Target, a Rieske domain-containing protein from Planctomycetota: MSEFQRVASVDDIAPGERIAAIVDDVPVLVLRVGDNYYCIEDVCTHDGQPLTDGPLEGNEITCPRHGARFDVTSGAALSMPAFEAVPTYEVKIEDGAVLVSVT

Starting binder, a 126-residue nanobody: QVQLQESGGGLVQAGGSLTLSCAVSGLTFSYYPMGWFRQAPGKEREFVAAIAMYGGYTYYTDSVKGRFTISRDNAKNTVFLQMNSLKPEDTAVYYCAAARIFSRSGLRREDDYDYWGQGTQVTVSS

The site combines a strand of the target, Glu17 to Ile22, with nearby residues including Val7, Asp25, Pro27, Pro50, Thr52 and Asp53. At the start, the nanobody's CDR3 loop lies along that strand, CDR1 sits by Asp25, and CDR2 rests on Pro50. Numbering runs sequentially along each chain and follows no antibody scheme.

Every structure and outcome here comes from a computer model, and none has been tested in the lab. Each round mutates the reference, meaning the best design so far, and is compared with it.

## Round 1: Y32M and F102Y

Q: In CDR1, Tyr32 packs against the target's Ile22 and hydrogen-bonds to Asp25. In CDR3, Phe102 covers the target's Ala20 and Ile22 and shares a backbone hydrogen bond with Ala20. What happens with Y32M and F102Y together?

A: The variant is far less likely to bind, by the model, and both mutations are dropped. It has no reliable docked position. Methionine lacks the ring and hydroxyl of Tyr32, while Tyr102 brings a polar group to a nonpolar contact. Either could be responsible.

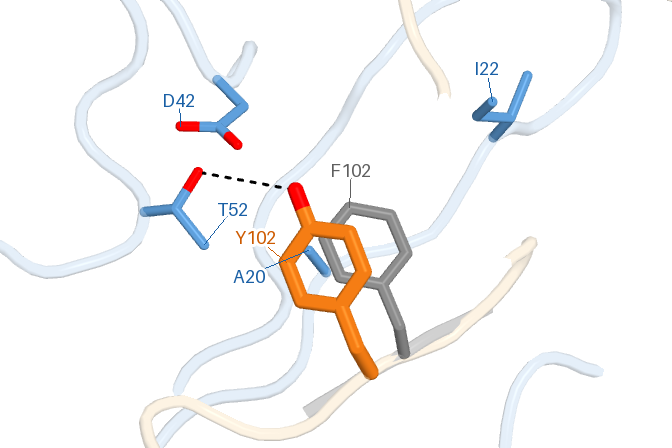
F102Y near the target's Ala20, Ile22, Asp42 and Thr52, with the old side chain gray, the new one orange and target residues blue. The close-ups each come from a single predicted structure, whose polar contacts are dashed; the discussion ignores those that don't recur across predictions.

## Round 2: Y32V

Q: Y32V puts a small, branched side chain where the nanobody's Tyr32 meets the target's Ile22 and Asp25. How does it fare?

A: The model rates it much less likely to bind and cannot place it with confidence. Tyr32 stays. Like methionine, valine has no ring and no side-chain hydrogen bond to offer, which suggests the position uses one or both.

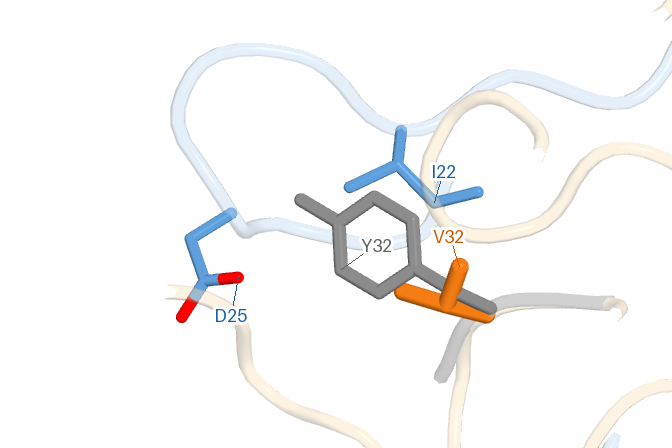
Y32V laid onto the reference pose, by the target's Ile22 and Asp25.

## Round 3: R100S and R104G

Q: In CDR3, Arg100 hydrogen-bonds to the backbone of the target's Ile22. Arg104 forms a salt bridge with the target's Asp53 and lies against Arg18, despite their like charges. What do R100S and R104G do?

A: Binding becomes far less likely in the model, so both arginines remain. No dependable pose emerges. Serine probably cannot reach as arginine does, and glycine gives up the salt bridge, but this round cannot separate the two effects.

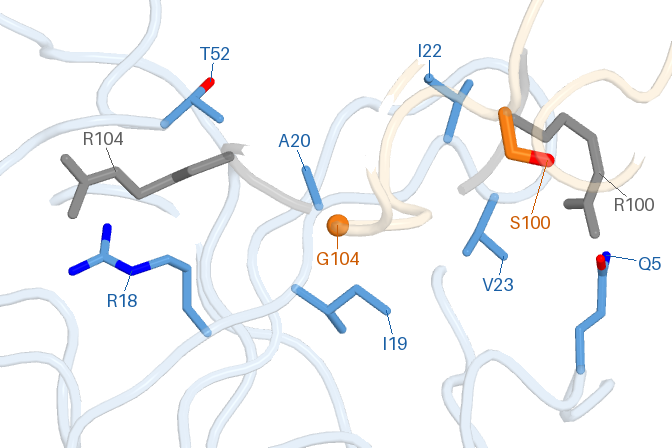
R100S and R104G laid onto the reference pose, with target residues including Arg18, Ala20, Ile22 and Thr52.

## Round 4: L27W

Q: Leu27 in CDR1 only grazes the target's Asp25. What comes of enlarging it with L27W?

A: By the model, this nanobody is much less likely to bind, and it is set aside. Its placement is uncertain. So faint a contact does not explain the loss, but the leucine may support the shape of CDR1 in a space too small for tryptophan.

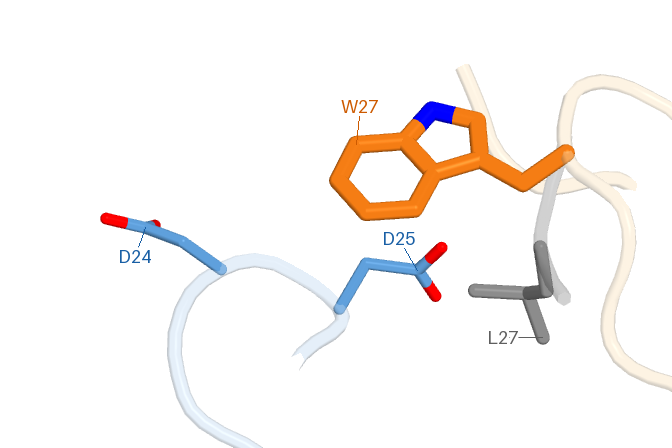
L27W laid onto the reference pose, near the target's Asp24 and Asp25.

## Round 5: Y54G

Q: Tyr54 in CDR2 rests on the target's Pro50. What if Y54G removes the side chain?

A: The predicted chance of binding falls steeply, and the reference keeps its tyrosine. The model settles on no clear complex. Aromatic rings stack well on proline, and this version of the nanobody may depend on that contact.

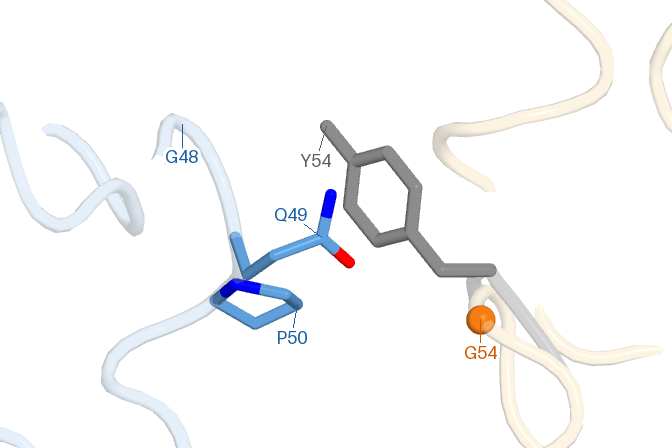
Y54G laid onto the reference pose, beside the target's Gly48, Gln49 and Pro50.

## Round 6: P33G

Q: Pro33 in CDR1 just brushes the target's Ile22. Does P33G make a difference?

A: It leaves the design far less likely to bind, by the model, and is discarded. There is no trustworthy pose to inspect. Proline restricts the backbone and glycine frees it, so the swap may loosen the loop that presents the neighbouring Tyr32.

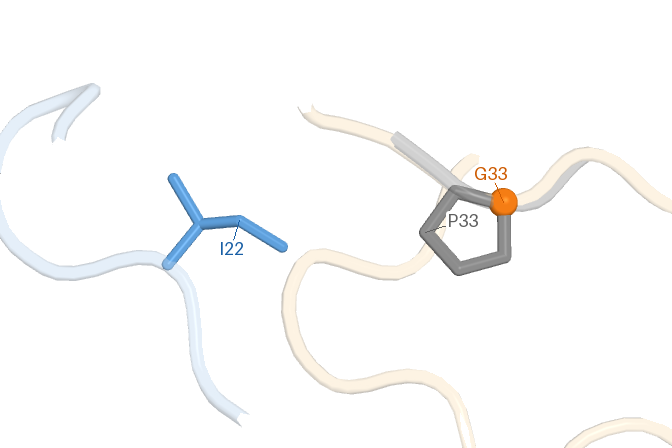
P33G laid onto the reference pose, near the target's Ile22.

## Round 7: R104G

Q: The nanobody's Arg104 pairs with the target's Asp53 while pressing against Arg18. What does R104G do alone?

A: The model finds it less likely to bind, so the reference stands. Again the docking is unresolved. Glycine removes the like-charge repulsion, but also the packing and the salt bridge, and it probably makes CDR3 floppier. The loss is smaller than in round 3, suggesting that R100S added a cost there.

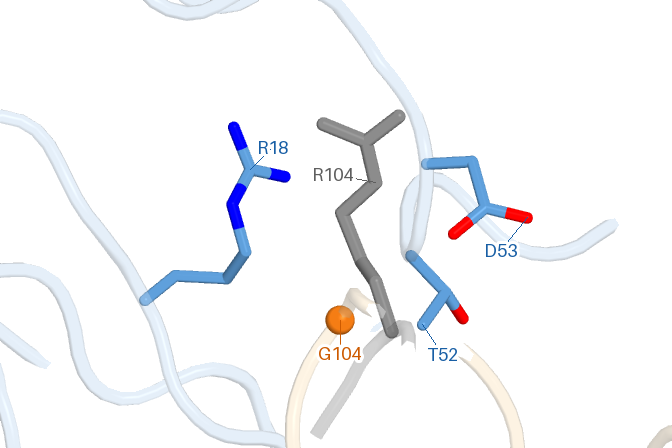
R104G with the target's Arg18, Thr52 and Asp53.

## Round 8: L27K

Q: L27K places a positive charge where the nanobody's Leu27 lightly touches the target's acidic Asp25. What is the result?

A: This variant is much less likely to bind, according to the model, and Leu27 is retained. No convincing pose forms, despite the opposite charges. Taken with L27W, this suggests that the loop needs a nonpolar side chain of moderate size here.

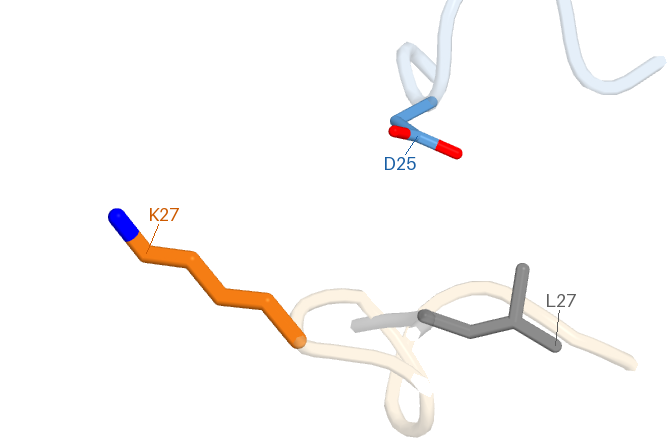
L27K beside the target's Asp25.

## Round 9: F102M

Q: The nanobody's Phe102 lies over the target's Ala20 and Ile22, with a backbone hydrogen bond to Ala20. How does F102M compare?

A: Modelled binding is far less likely, and the mutation is dropped. The complex is poorly defined. Methionine is nonpolar and has the same backbone groups, so the missing ingredient is probably the broad, rigid face of a ring.

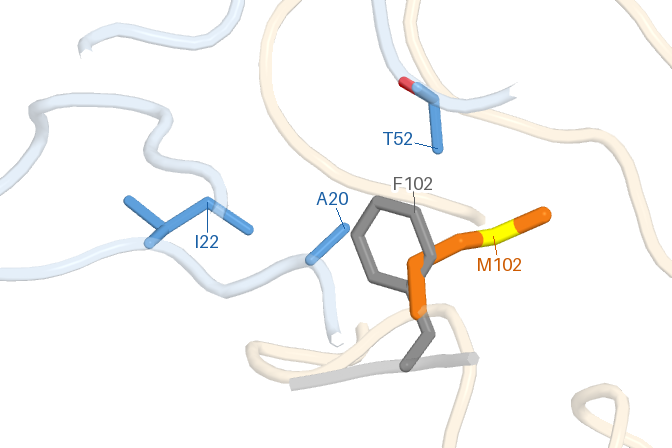
F102M among the target's Ala20, Ile22 and Thr52.

## Round 10: R104P

Q: R104P is another replacement for the CDR3 arginine that contacts the target's Arg18 and Asp53. What does proline do here?

A: The design is more likely to bind, by the model, and becomes the reference. Pro104 packs against the target's Arg18 and Thr52, and the salt bridge is gone. Glycine also removed the positive charge, so relief from repulsion cannot be the whole explanation. Proline probably succeeds by also keeping a packing surface and stiffening the loop.

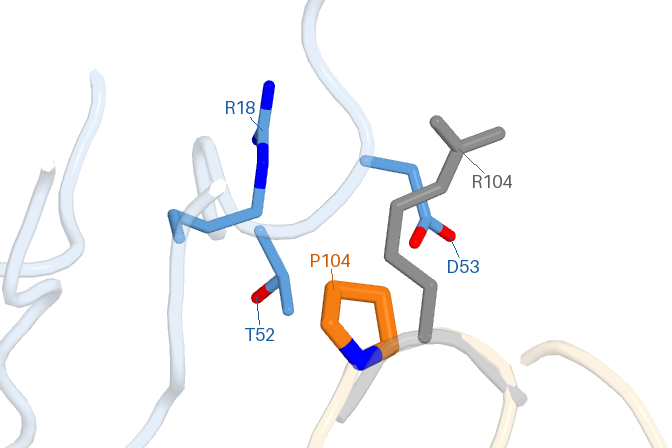
R104P with the target's Arg18, Thr52 and Asp53.

## Round 11: Y54G

Q: The nanobody now carries Pro104, and its Tyr54 still rests on the target's Pro50. What does Y54G do in this setting?

A: This time the model judges the variant more likely to bind, and Gly54 is carried forward. The nanobody shifts, leaving Gly54 in light contact with the target's Pro50 and Asp53. Its Ser30 now meets Pro50, Tyr31 meets Ile22, and Met53 meets Ala20. Meanwhile, its Thr28 and Tyr31 let go of Asp25, and Ile101 stops packing on Val7.

Only Pro104 distinguishes this from round 5. It may steady the complex enough for CDR2 to settle differently once the bulky ring is gone.

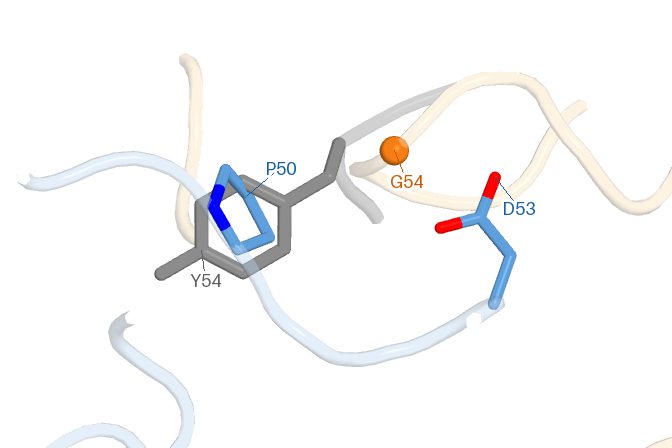
Y54G by the target's Pro50 and Asp53, with the earlier binder laid onto the new pose.

## Round 12: A52S and F102W

Q: Ala52 in CDR2 has no consistent contact with the target. Phe102 in CDR3 now packs against the target's Ala20 and Thr52, still bonded to the Ala20 backbone. What follows from A52S with F102W?

A: Together they make binding more likely in the model, and both join the reference. Ser52 hydrogen-bonds to the target's Asp53. Trp102 keeps the backbone bond and spreads across the target's Arg18, Ile19, Ala20 and Thr52, although the nanobody's Tyr57 loses a hydrogen bond to Arg18. Both the new hydroxyl and the larger ring plausibly help, but neither is tested alone.

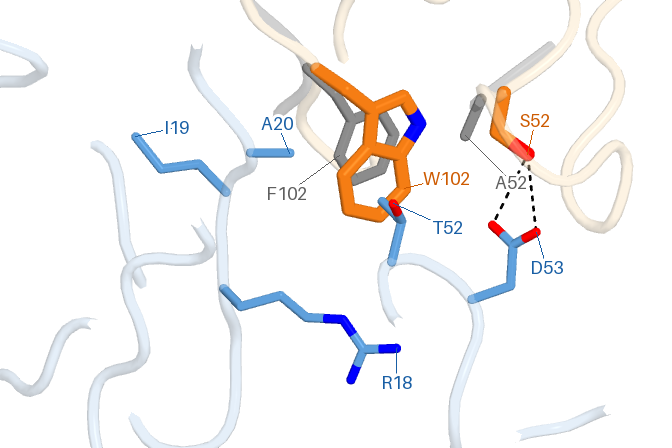
F102W and A52S with the target's Arg18, Ile19, Ala20, Thr52 and Asp53.

## Round 13: G56K

Q: Gly56 in CDR2 hydrogen-bonds through its backbone to the target's Asp53. How does G56K, with its positive charge, fare?

A: It is far less likely to bind, by the model, so Gly56 stays. Lys56 leans on Asp53 without a salt bridge, and the backbone bond disappears. The nanobody's Ser52 also loses its bond to Asp53, while its Ser30 and Met53 come off the target's Pro50. The turn probably needs glycine's small size or unusual backbone angles.

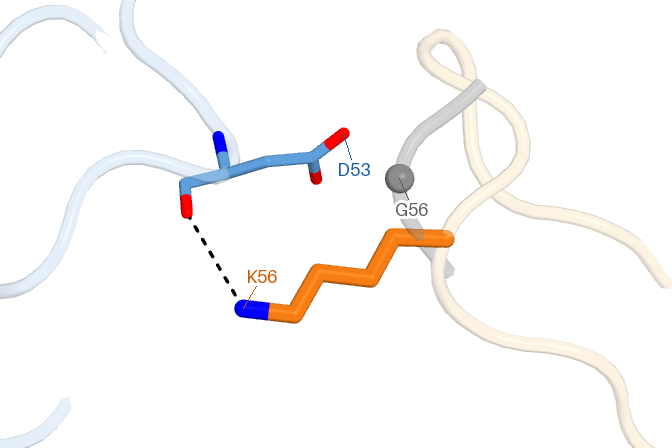
G56K beside the target's Asp53.

## Round 14: I101Y

Q: Ile101 in CDR3 now only skims the target's Val7, Ala20 and Ala21. What happens with I101Y?

A: The predicted likelihood of binding rises, and Tyr101 enters the reference. It packs against the target's Ile19. The longer aromatic side chain seems to reach a nonpolar surface that isoleucine no longer covers well in this pose.

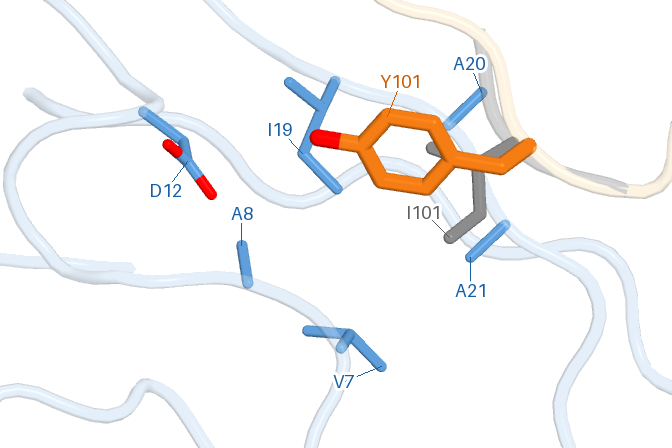
I101Y among target residues including Val7, Ile19, Ala20 and Ala21.

## Round 15: Y101E

Q: The nanobody's Tyr101 lies against the target's Ile19. What does Y101E change?

A: The model considers the result much less likely to bind, and tyrosine is kept. It cannot locate the variant reliably. A carboxylate is costly to bury against nonpolar residues, which would explain why this spot accepts isoleucine and tyrosine more readily.

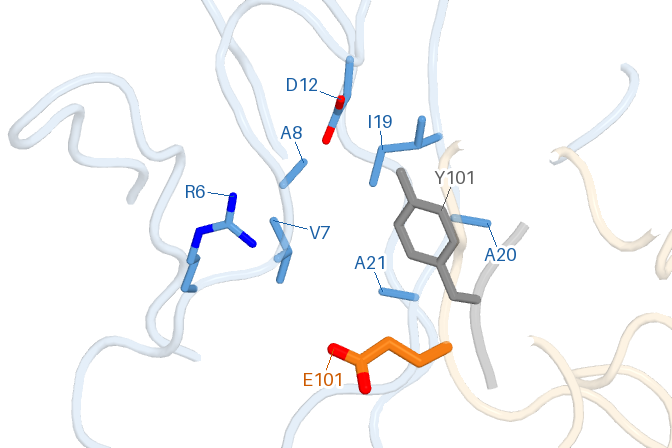
Y101E laid onto the reference pose, near target residues including Val7, Asp12, Ile19 and Ala21.

## Round 16: M53W

Q: Met53 in CDR2 packs against the target's Pro50 and Thr52. What is the effect of M53W?

A: Binding is far less likely, by the model, and the reference is unchanged. No well-supported pose remains. Tryptophan may be too wide and rigid for a space that a slender, flexible chain can fit.

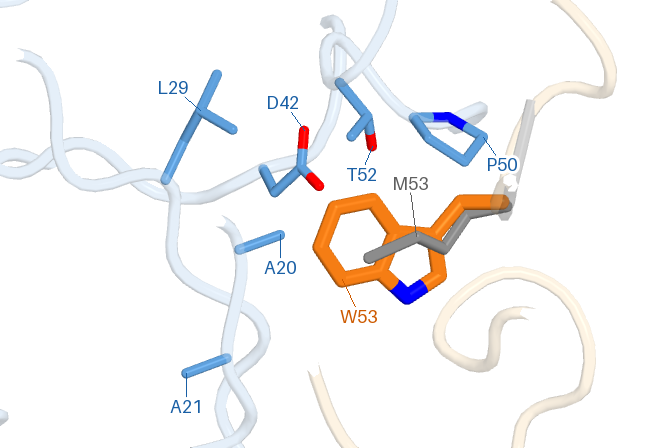
M53W laid onto the reference pose, with target residues including Ala20, Asp42, Pro50 and Thr52.

## Round 17: M53Q and D111E

Q: M53Q replaces the same methionine against the target's Pro50 and Thr52. D111E lengthens a CDR3 aspartate that has no lasting contact with the target. How does the pair do?

A: The model rates this design more likely to bind, and both mutations are kept. Gln53 packs on the same two target residues, and Glu111 also stays clear of the interface. Glutamine preserves methionine's slim shape, but the contacts do not explain the gain, and neither mutation can be credited alone.

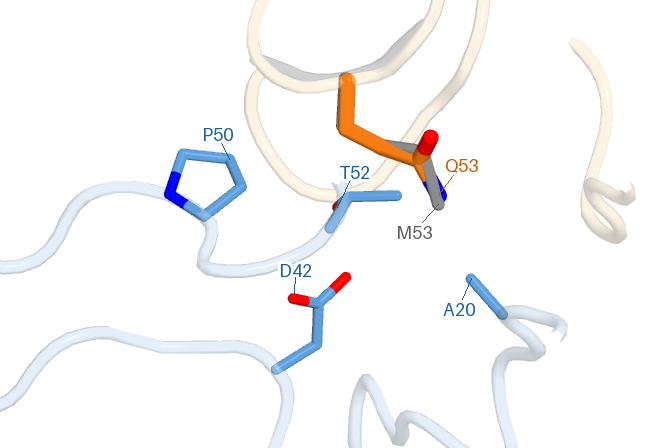
M53Q with the target's Ala20, Asp42, Pro50 and Thr52.

## Round 18: G55N

Q: Gly55 in CDR2 makes a backbone hydrogen bond to the target's Asp53. What does G55N do?

A: It makes the nanobody much less likely to bind in the model, and is not adopted. The pose shifts and Asn55 finds no steady partner. The nanobody's Ser52 loses the target's Asp53, and its Ser30 leaves Pro50. Its Gln53 trades packing on Thr52 for a hydrogen bond, while Tyr31 picks up Asp25 and Tyr101 picks up Val7. These additions apparently cannot make up for disturbing the turn around Asp53.

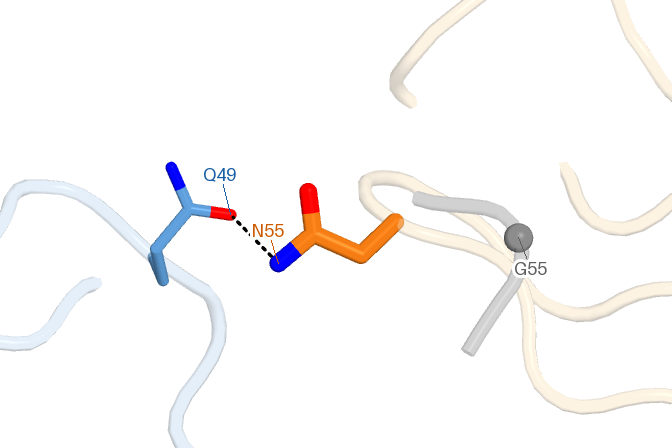
G55N near the target's Gln49, with the earlier binder laid onto the new pose.

## The best design

The design from round 17 is the best overall, carrying A52S, M53Q, Y54G, I101Y, F102W, R104P and D111E. By the model, it is far more likely to bind than the starting nanobody, and its interface is predicted with confidence.

Final sequence: QVQLQESGGGLVQAGGSLTLSCAVSGLTFSYYPMGWFRQAPGKEREFVAAISQGGGYTYYTDSVKGRFTISRDNAKNTVFLQMNSLKPEDTAVYYCAAARYWSPSGLRREEDYDYWGQGTQVTVSS

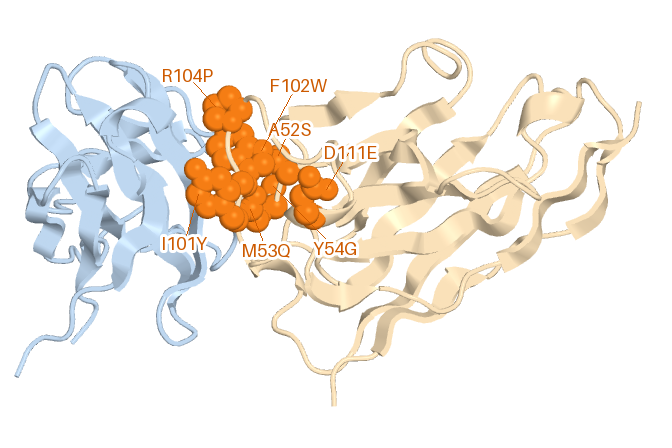
The final complex, with the target pale blue, the binder pale orange and side chains that differ from the start as orange spheres.

## What this target wants

Along the target's Arg18 to Ile22 strand, the predictions favor backbone pairing combined with aromatic cover. The nanobody's Arg100 and Trp102 make the backbone hydrogen bonds, to Ile22 and Ala20. Trp102 spans the target's Arg18 to Ala20 and Thr52, Tyr101 covers Ile19, and Tyr32 covers Ile22. Proline is preferred at binder position 104, probably in part for loop shape, since it makes no steady contact in the final complex.

At the target's Asp53, the predictions favor a compact turn rich in hydrogen bonds. The nanobody's Ser52 and the backbones of Gly54, Gly55 and Gly56 supply them, with Tyr57 packed alongside, though Gly54 helps only once Pro104 is present. A slim side chain at binder position 53 fits against the target's Pro50 and Thr52. Around the edge, the nanobody's Ser30 meets Pro50, Tyr31 meets Pro27, and framework Asn74 hydrogen-bonds to Gln49.

In the binder, the predictions argue against replacing Gly55 or Gly56, adding bulk at 53, putting an acid at 101, or giving up the rings at 32 and 102. They also favor leaving Leu27 and Pro33 alone, however little those residues touch the target.